Scientist: The target is an alkylmercury lyase from Microbacteriaceae, possibly just one domain: MQIEVLHIDECPNLEDAMASLAEVLEELSLGHILITSTLIRSPAEAAKHRFAGSPTVLIEGLDAVPGTEPTSNLACRIYRDGQKIAGSPDKDSLRKAIQAHLRANNSE

The starting design is a 63-residue minibinder: SNLNNMPDEATPENVKIMAFLLKIWLRAQGRPELVELVDQEDPEEIHKLWKSFPRDIKKLLAQ

Predicted starting complex, target first:
Amino acid sequence: MQIEVLHIDECPNLEDAMASLAEVLEELSLGHILITSTLIRSPAEAAKHRFAGSPTVLIEGLDAVPGTEPTSNLACRIYRDGQKIAGSPDKDSLRKAIQAHLRANNSE
Amino acid sequence: SNLNNMPDEATPENVKIMAFLLKIWLRAQGRPELVELVDQEDPEEIHKLWKSFPRDIKKLLAQ
């Protein structure tokens, strides 16, 4: 399983996203999975990735929290966290996405 | 021209401007379902989210 975090320069939400991912992976006994980060520096780079604002979390190349369209705008992403909004994905959404990919890998 | 009207502090007036601009951004991103949540969110959370945007994006929204 490959997990990648796409981010822009000076994104204040990158650390929160990385920490949430690490905590979820540890809780699922997947602490051996590496989280890579990829700096998106230009609209052209954003267009080559499935970038949907910073941070974007990709699991096996797919957005972990669907519902935001890909964009070439080098801007922060706004997430829904229950009745609130946030600048990074919540742990429950990340956990569900990782578990869904674990099930999908069994079907390959 | 760019005027220095970008909100920085979490004053009640600035938070109203921040919330207004965030709603414009959400509509532009095709996320109108989140607009209601901005109106319901605490001023401190609005300010925190606004601070997370790059300065050039904030200037663009404030035009």
């Amino acid at each position: 399983m490959q997990i990648e975090v796409l981010h822009i320069d000076e994104c204040p939400n990158l650390e929160d996203a990385m920490a949430s991912l690490a905590e979820v992976l540890e809780e699922l006994s997947l602490g051996h999975i590496l989280i890579t980060s990829t700096l998106i520096r230009s609209p052209a780079e954003a267009a080559k990735h499935r970038f949907a604002g910073s941070p974007t979390v990709l699991i096996e190349g797919l957005d972990a929290v669907p519902g935001t369209e890909p964009t070439s705008n080098l801007a922060c992403r706004i997430y829904r966290d229950g009745q609130k909004i946030a600048g990074s994905p919540d742990k429950d959404s990340l956990r569900k996405a990782i578990q869904a990919h674990l099930r999908a890998n069994n079907s390959e | 021209s760019n005027l220095n009207n970008m909100p920085d502090e979490a004053t009640p007036e600035n938070v109203k401007i921040m919330a207004f601009l965030l709603k414009i951004w959400l509509r532009a991103q095709g996320r109108p379902e989140l607009v209601e949540l901005v109106d319901q969110e605490d001023p401190e959370e609005i300010h925190k989210l606004w601070k997370s945007f790059p300065r050039d994006i904030k200037k663009l929204l404030a035009q």

Where do they meet?

Colleague: The target site includes the loop from Leu74 to Ile78, then Arg80 and the stretch from Gln83 to Gly87, with Ile8, Pro12, Asn13 and Asp16 alongside. It mixes hydrophobic and charged groups. All structures and outcomes here come from computation, not from measured affinities. Each variant is compared with the parent sequence, meaning the best design so far.

Scientist: Tell me plainly whether p.Val38Trp helps or harms binding.

Colleague: It harms predicted binding. Val38, in the binder's second helix, only grazes target Ile85. With tryptophan there is no reliable placement of the binder, so perhaps the large ring lacks room.

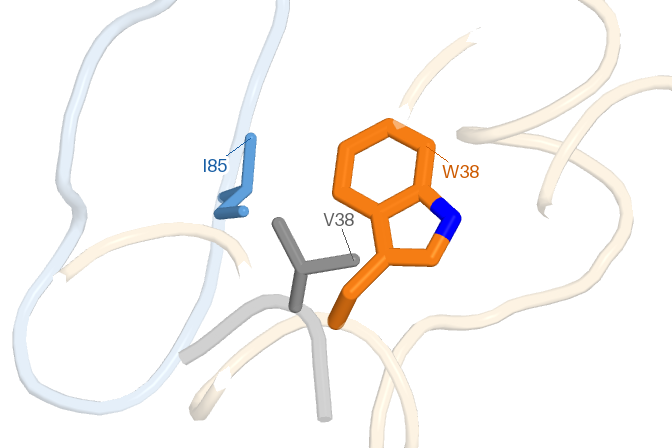
The p.Val38Trp change beside Ile85, with the old side chain gray, the new one orange and target residues blue. Throughout, dashed lines are the polar contacts of just the one model drawn; the description keeps to bonds found in a majority of the models.

Scientist: What do p.Asp8Lys, p.Glu33Asp and p.Arg55Met together do to affinity?

Colleague: They raise predicted affinity, and this variant becomes the parent sequence. Binder positions 8, in a loop, and 55, in the third helix, have no lasting target contact before or after. Position 33, in the second helix, still skims target Arg80. Elsewhere, binder Glu41 gains a salt bridge to target Lys84, while binder Phe53 and Pro54 settle against target Ile85 and Pro12, respectively. No single change can take the credit.

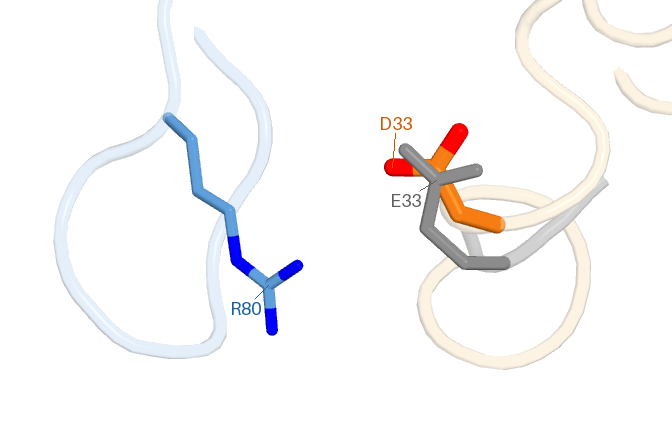
The p.Glu33Asp change near target Arg80, with the old binder laid onto the new pose.

Scientist: Could p.Leu26Phe give a tighter hold?

Colleague: No, a looser hold is predicted. Leu26, in the binder's first helix, lightly touches target Ile78 and Ile85. Phenylalanine is also hydrophobic, but leaves the binding pose uncertain, suggesting that shape matters here.

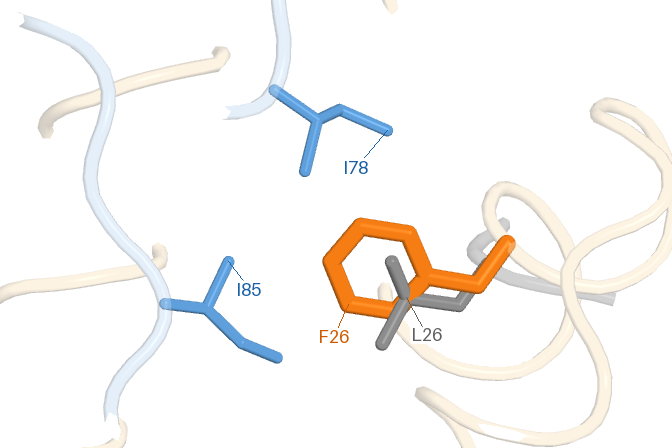
The p.Leu26Phe change beside target Ile78 and Ile85.

Scientist: What is the expected effect of p.Glu41Phe, p.Lys51Met and p.Phe53Ile together?

Colleague: They are expected to diminish binding greatly. In the parent sequence, loop residue Glu41 pairs with target Lys84. In the third helix, Lys51 brushes target Pro12, and Phe53 lies against target Cys76, Ile78 and Ile85 through Gly87. The variant has no dependable pose. Losing that broad ring contact could matter, but the changes cannot be separated.

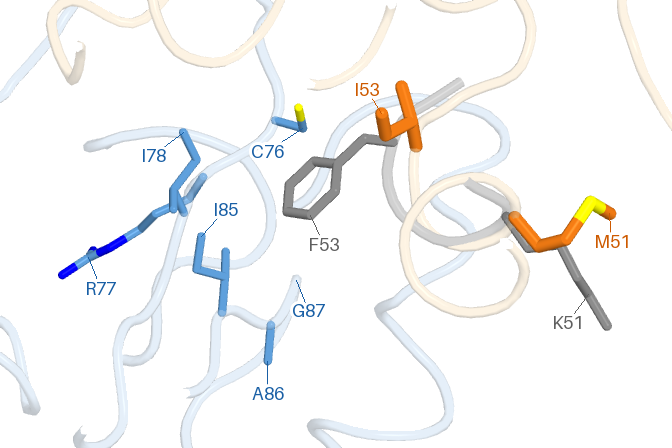
The p.Phe53Ile and p.Lys51Met changes, with target Cys76 through Ile78 and Ile85 through Gly87.

Scientist: Will the target be bound less tightly after p.Glu41Met?

Colleague: No, more tightly in the prediction, so this is the new parent sequence. The salt bridge from binder position 41 to target Lys84 disappears, and methionine only grazes target Ile85. However, binder Glu45 now rests against Lys84 and takes over the bridge, while binder Lys48 pairs with target Asp16. These new pairs may outweigh the losses, which include binder Phe53's packing with Ile85.

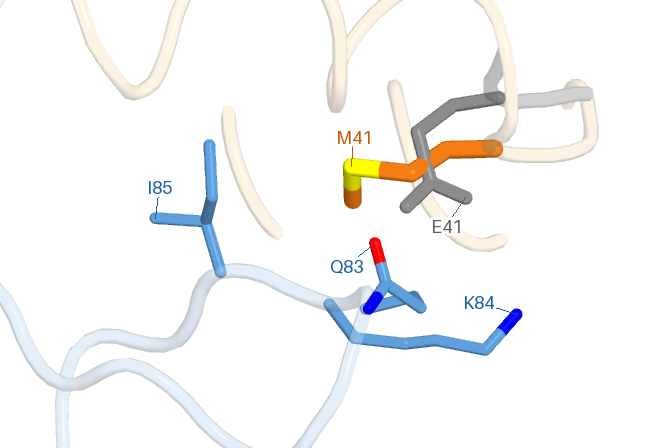
The p.Glu41Met change near target Gln83, Lys84 and Ile85.

Scientist: Does p.Arg31Leu help or harm?

Colleague: It harms predicted binding badly. Binder loop residue Arg31 has only slight contact with target Ile78, and leucine skims both Ile78 and Arg80. Binder Asp33 gains a salt bridge to Arg80, and binder Met55 meets target Ile8. But binder Gln29, Leu37 and Glu45 lose their packing against target Ile78, Arg80 and Lys84, respectively. Arginine may help position its neighbours.

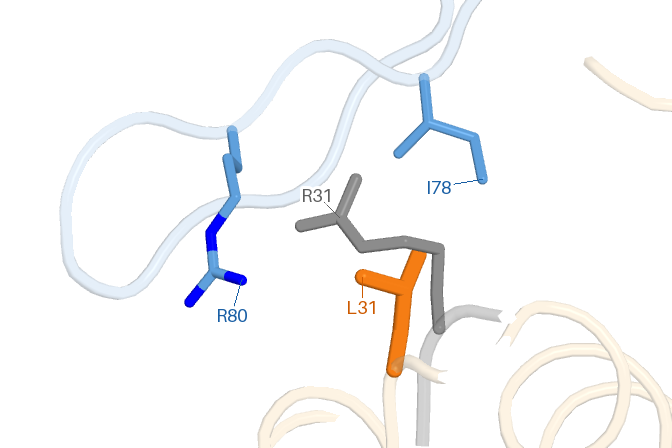
The p.Arg31Leu change beside target Ile78 and Arg80.

Scientist: What do p.Asn4Gly, p.Phe20Arg and p.Gln40Asn together do to affinity?

Colleague: They reduce predicted affinity. Binder positions 4, in a loop, and 20, in the first helix, stay clear of the target. In the second helix, Asn40 replaces a faint touch on target Gln83 with a hydrogen bond to its backbone. Some packing appears elsewhere, but binder Ser52 loses a backbone hydrogen bond to target Asn13, and binder Gln29 and Phe53 lose contact with target Ile78 and Arg77, respectively. Which change is responsible is unclear.

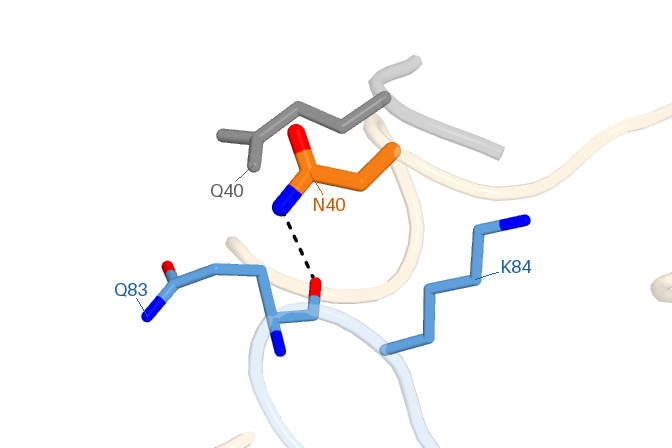
The p.Gln40Asn change near target Gln83 and Lys84.

Scientist: Could p.Leu49Tyr tighten the hold?

Colleague: No, the modelled hold is much looser. Leu49, in the binder's third helix, nestles against target Ile85. Tyrosine leaves no trustworthy pose, possibly because its ring and hydroxyl fit poorly in a close hydrophobic contact.

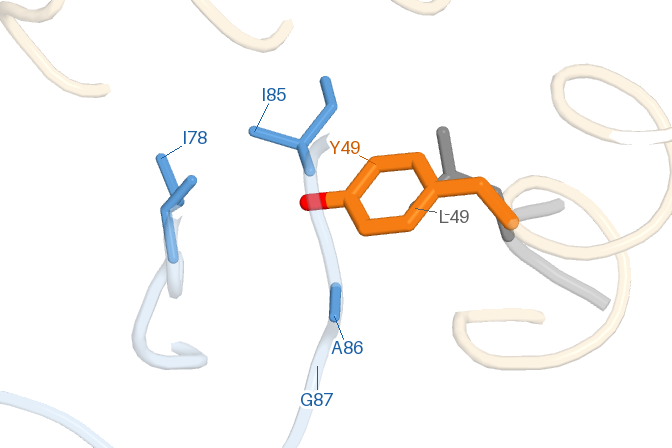
The p.Leu49Tyr change near target Ile78, Ile85, Ala86 and Gly87.

Scientist: What should I expect from p.Leu37Glu?

Colleague: Sharply diminished binding is expected. Leu37, in the binder's second helix, lies against target Arg80, Gln83 and Ile85. Glutamate could in principle pair with the arginine, yet no convincing complex emerges. The spot probably needs a nonpolar side chain to cover Ile85 and the carbon stems of the other two.

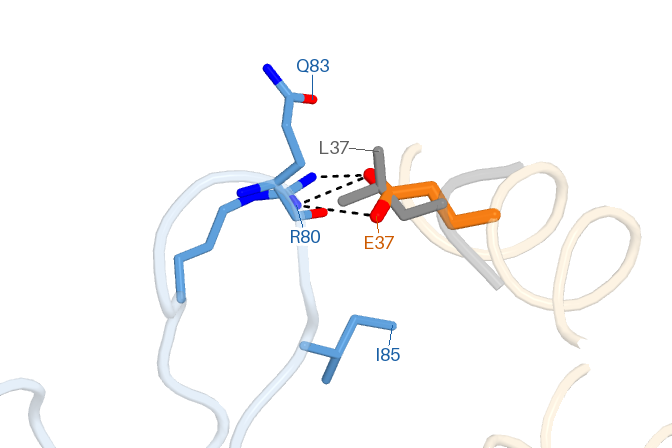
The p.Leu37Glu change among target Arg80, Gln83 and Ile85.

Scientist: Will the target be bound less tightly after p.Phe53His?

Colleague: Yes, far less tightly, by prediction. Binder Phe53 spans target Cys76, Arg77, Ile78, Ala86 and Gly87. With histidine, the binder's position is unresolved. A smaller, more polar ring presumably fills this space poorly.

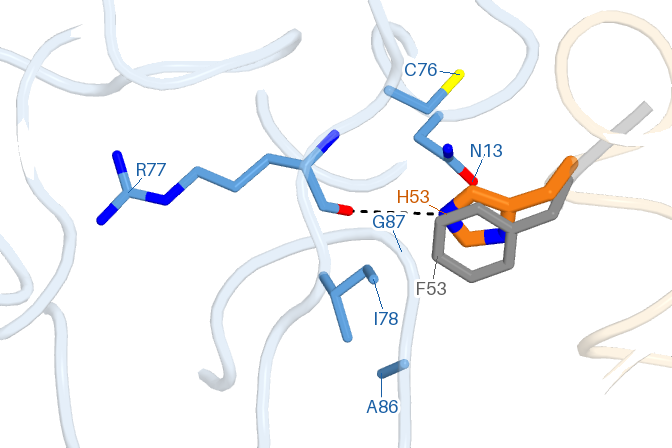
The p.Phe53His change, with target Asn13, Cys76 through Ile78, Ala86 and Gly87.

Scientist: Plainly, does p.Arg31Glu help or harm?

Colleague: It does severe harm to predicted binding. Arginine's light touch on target Ile78 gives way to an equally light one on Arg80. Binder Asp56 gains a hydrogen bond to target Cys76's backbone, but binder Leu37 loses Arg80, and binder Glu45 loses both packing and its salt bridge with target Lys84. Leucine at 31 disturbs these same residues, which again suggests an indirect role for arginine.

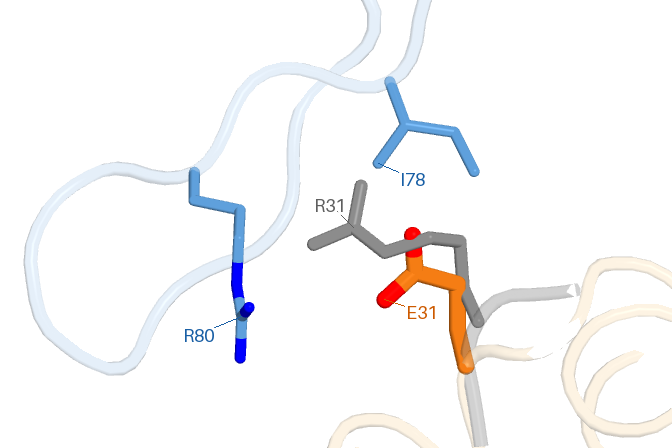
The p.Arg31Glu change beside target Ile78 and Arg80.

Scientist: What happens to affinity with p.Leu26Val, p.Gln40Asn and p.Glu45Val together?

Colleague: Predicted affinity falls steeply, and no pose is dependable. Binder Leu26 and Gln40 have only marginal contacts in the parent sequence, with the target's two isoleucines at 78 and 85 and with Gln83, respectively. Glu45, in the third helix, supplies the salt bridge to target Lys84. Valine cannot form that bridge, a plausible cost, though this variant does not isolate it.

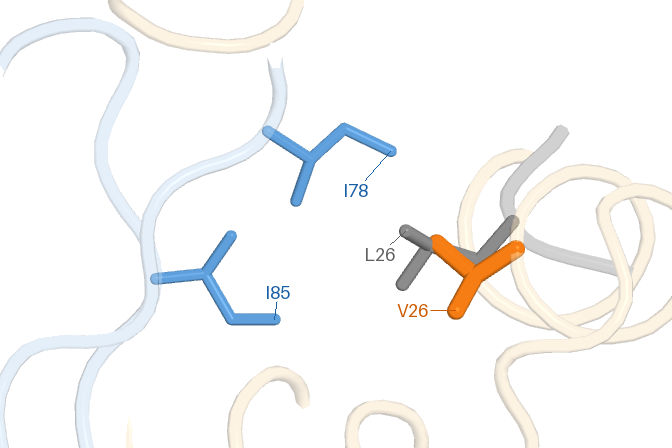
The p.Leu26Val change near target Ile78 and Ile85, with the variant laid onto the earlier design's pose.

Scientist: Could p.Phe53Trp give a tighter hold?

Colleague: No, a far looser one is computed. The larger ring yields no reliable fit where phenylalanine lies between the target's Cys76–Ile78 loop and Ala86–Gly87. Taken with histidine, this suggests a space closely matched to phenylalanine.

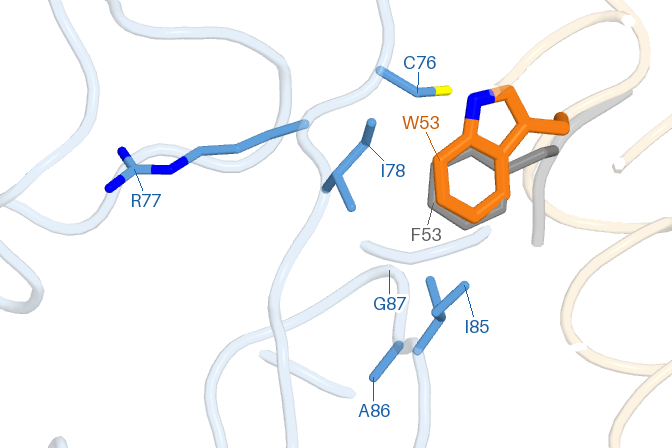
The p.Phe53Trp change, with target Cys76 through Ile78 and Ile85 through Gly87.

Scientist: What is the expected effect of p.Leu26Val alone?

Colleague: It is expected to diminish binding. Valine sits more firmly against target Ile78 than leucine does, and binder Met41 and Asp56 gain contacts. However, binder Phe53 loses target Ile78 and Ala86, and binder Pro54 loses target Pro12. Since phenylalanine at 26 also ranks lower, leucine's size may best support the surrounding fit.

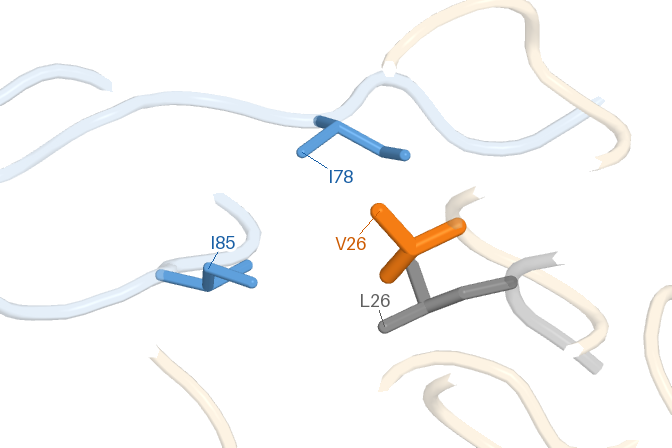
The p.Leu26Val change beside target Ile78 and Ile85.

Scientist: Will the target be bound less tightly after p.Gln29Asp, p.Lys48Phe and p.Leu49Gly together?

Colleague: Yes, much less tightly in the model, with no credible pose. In the parent sequence, Gln29 in the first helix leans on target Ile78, Lys48 in the third pairs with target Asp16, and Leu49 covers target Ile85. The variant puts a charge by a hydrophobic residue, removes a charge partner and deletes a side chain. Any of these could contribute.

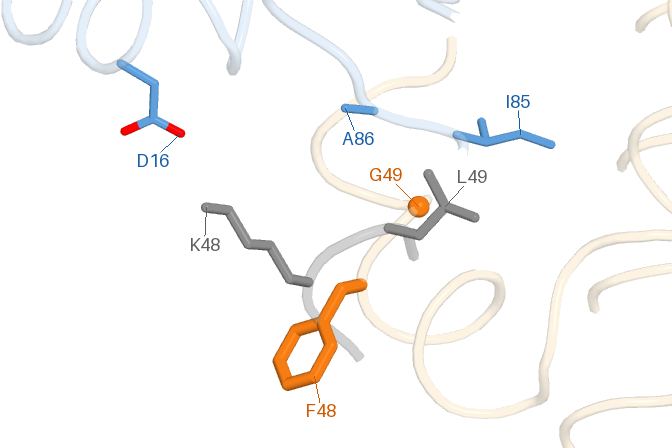
The p.Lys48Phe and p.Leu49Gly changes near target Asp16, Ile85 and Ala86.

Scientist: Does p.Pro54Ala help or harm?

Colleague: It helps predicted binding greatly, and this variant becomes the parent sequence. Pro54, in the binder's third helix, rests against target Pro12, whereas alanine makes no lasting contact. Nearby, though, binder Asp56 now fits against target Ala75 and Cys76 and hydrogen-bonds to the Cys76 backbone. Removing proline's backbone constraint may let the helix sit better along that loop.

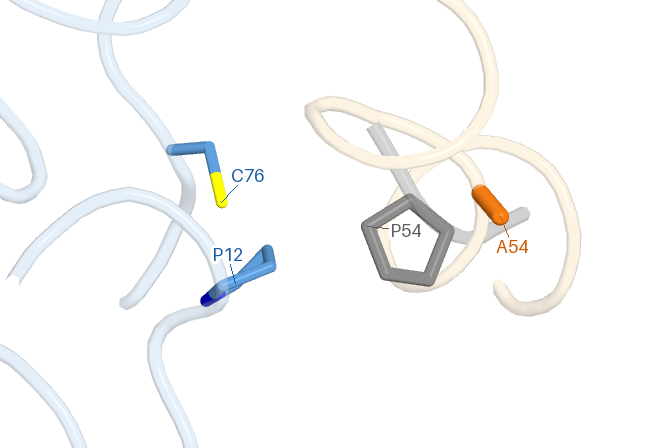
The p.Pro54Ala change near target Pro12 and Cys76.

Scientist: What do p.Leu34Ala, p.Val38Glu and p.Gln40Tyr together do to affinity?

Colleague: They reduce predicted affinity greatly. All lie in the binder's second helix. Leu34 covers target Arg80 and Ile85, which alanine hardly reaches, and Glu38 loses valine's faint contact with Ile85. Tyr40 sits more firmly against target Gln83, but binder Leu37 loses both Gln83 and Ile85. Binder Arg31 gains packing with target Ile78 while approaching the like-charged Arg80. Thinner hydrophobic cover is a likely cost, though no one change can be blamed.

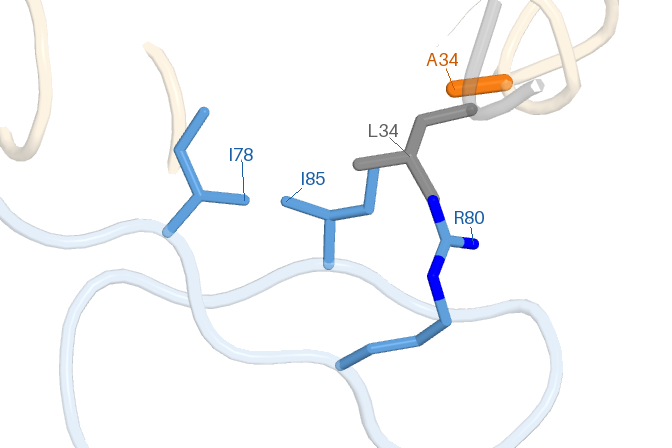
The p.Leu34Ala change near target Ile78, Arg80 and Ile85.

Scientist: Could p.Phe20Thr tighten the hold?

Colleague: No, the predicted hold stays similar, and the parent sequence is kept. Neither residue at this position in the binder's first helix makes a lasting target contact, which fits the lack of effect.

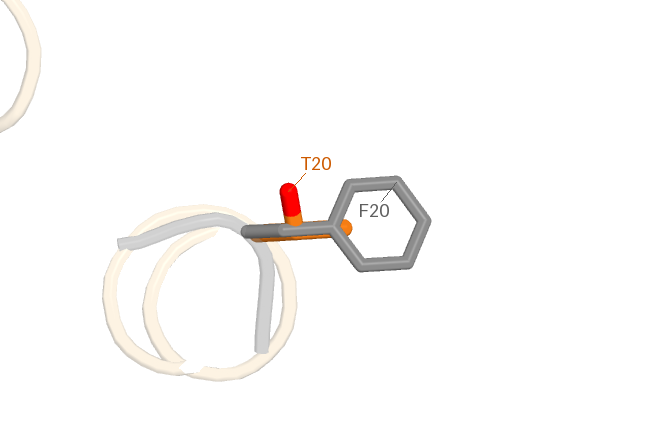
The p.Phe20Thr change, with no target residue close enough to be drawn.

Scientist: What is the expected effect of p.Asp33Tyr?

Colleague: Binding is expected to diminish. Both side chains at binder position 33 merely skim target Arg80, so the contacts do not explain it. Losing a negative charge near that arginine is one possibility.

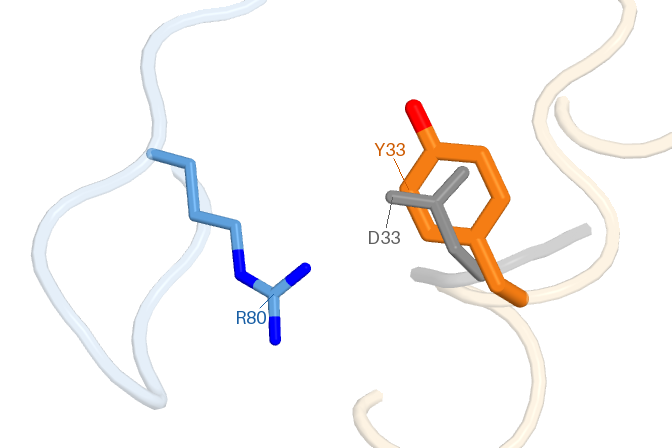
The p.Asp33Tyr change beside target Arg80.

Scientist: Which design is best overall, and what does this target want?

Colleague: The best carries p.Asp8Lys, p.Glu33Asp, p.Glu41Met, p.Pro54Ala and p.Arg55Met. It ranks far above the start, with a confidently predicted interface: SNLNNMPKEATPENVKIMAFLLKIWLRAQGRPDLVELVDQMDPEEIHKLWKSFAMDIKKLLAQ

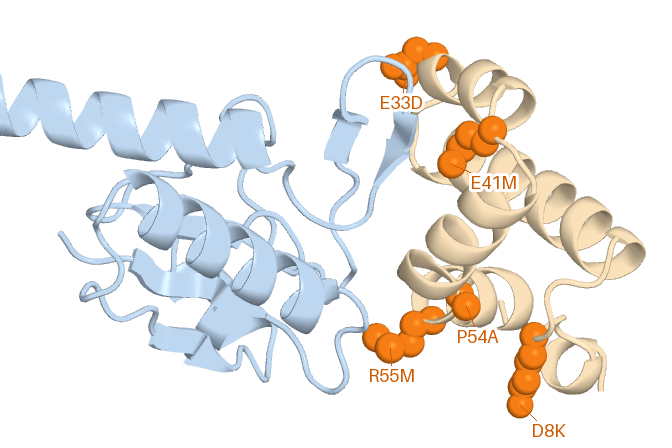
The final complex, with the target pale blue, the binder pale orange and side chains that differ from the start as orange spheres.

Colleague: The predictions favor a closely fitted hydrophobic centre. Binder Phe53 spans the target's Cys76–Ile78 loop and Ala86–Gly87, leucines at 34, 37 and 49 cover target Ile85, and binder Trp25 and Gln29 meet target Ile78.

Around it, they favor well-placed polar partners: binder Glu45 for target Lys84, Ser52 for target Asn13, and Asp56 and Lys59 for the backbone of target Cys76 and Leu74, respectively. Binder Met55 adds packing with target Ile8. Several of these roles rest on the modelled contacts alone.

They also favor alanine over proline at binder position 54, methionine over glutamate at 41, and keeping Leu26 and Arg31, despite these positions' modest direct contacts. They disfavor bulky rings at 26, 33, 38 and 49, a negative charge at 37, and every replacement tried for Phe53.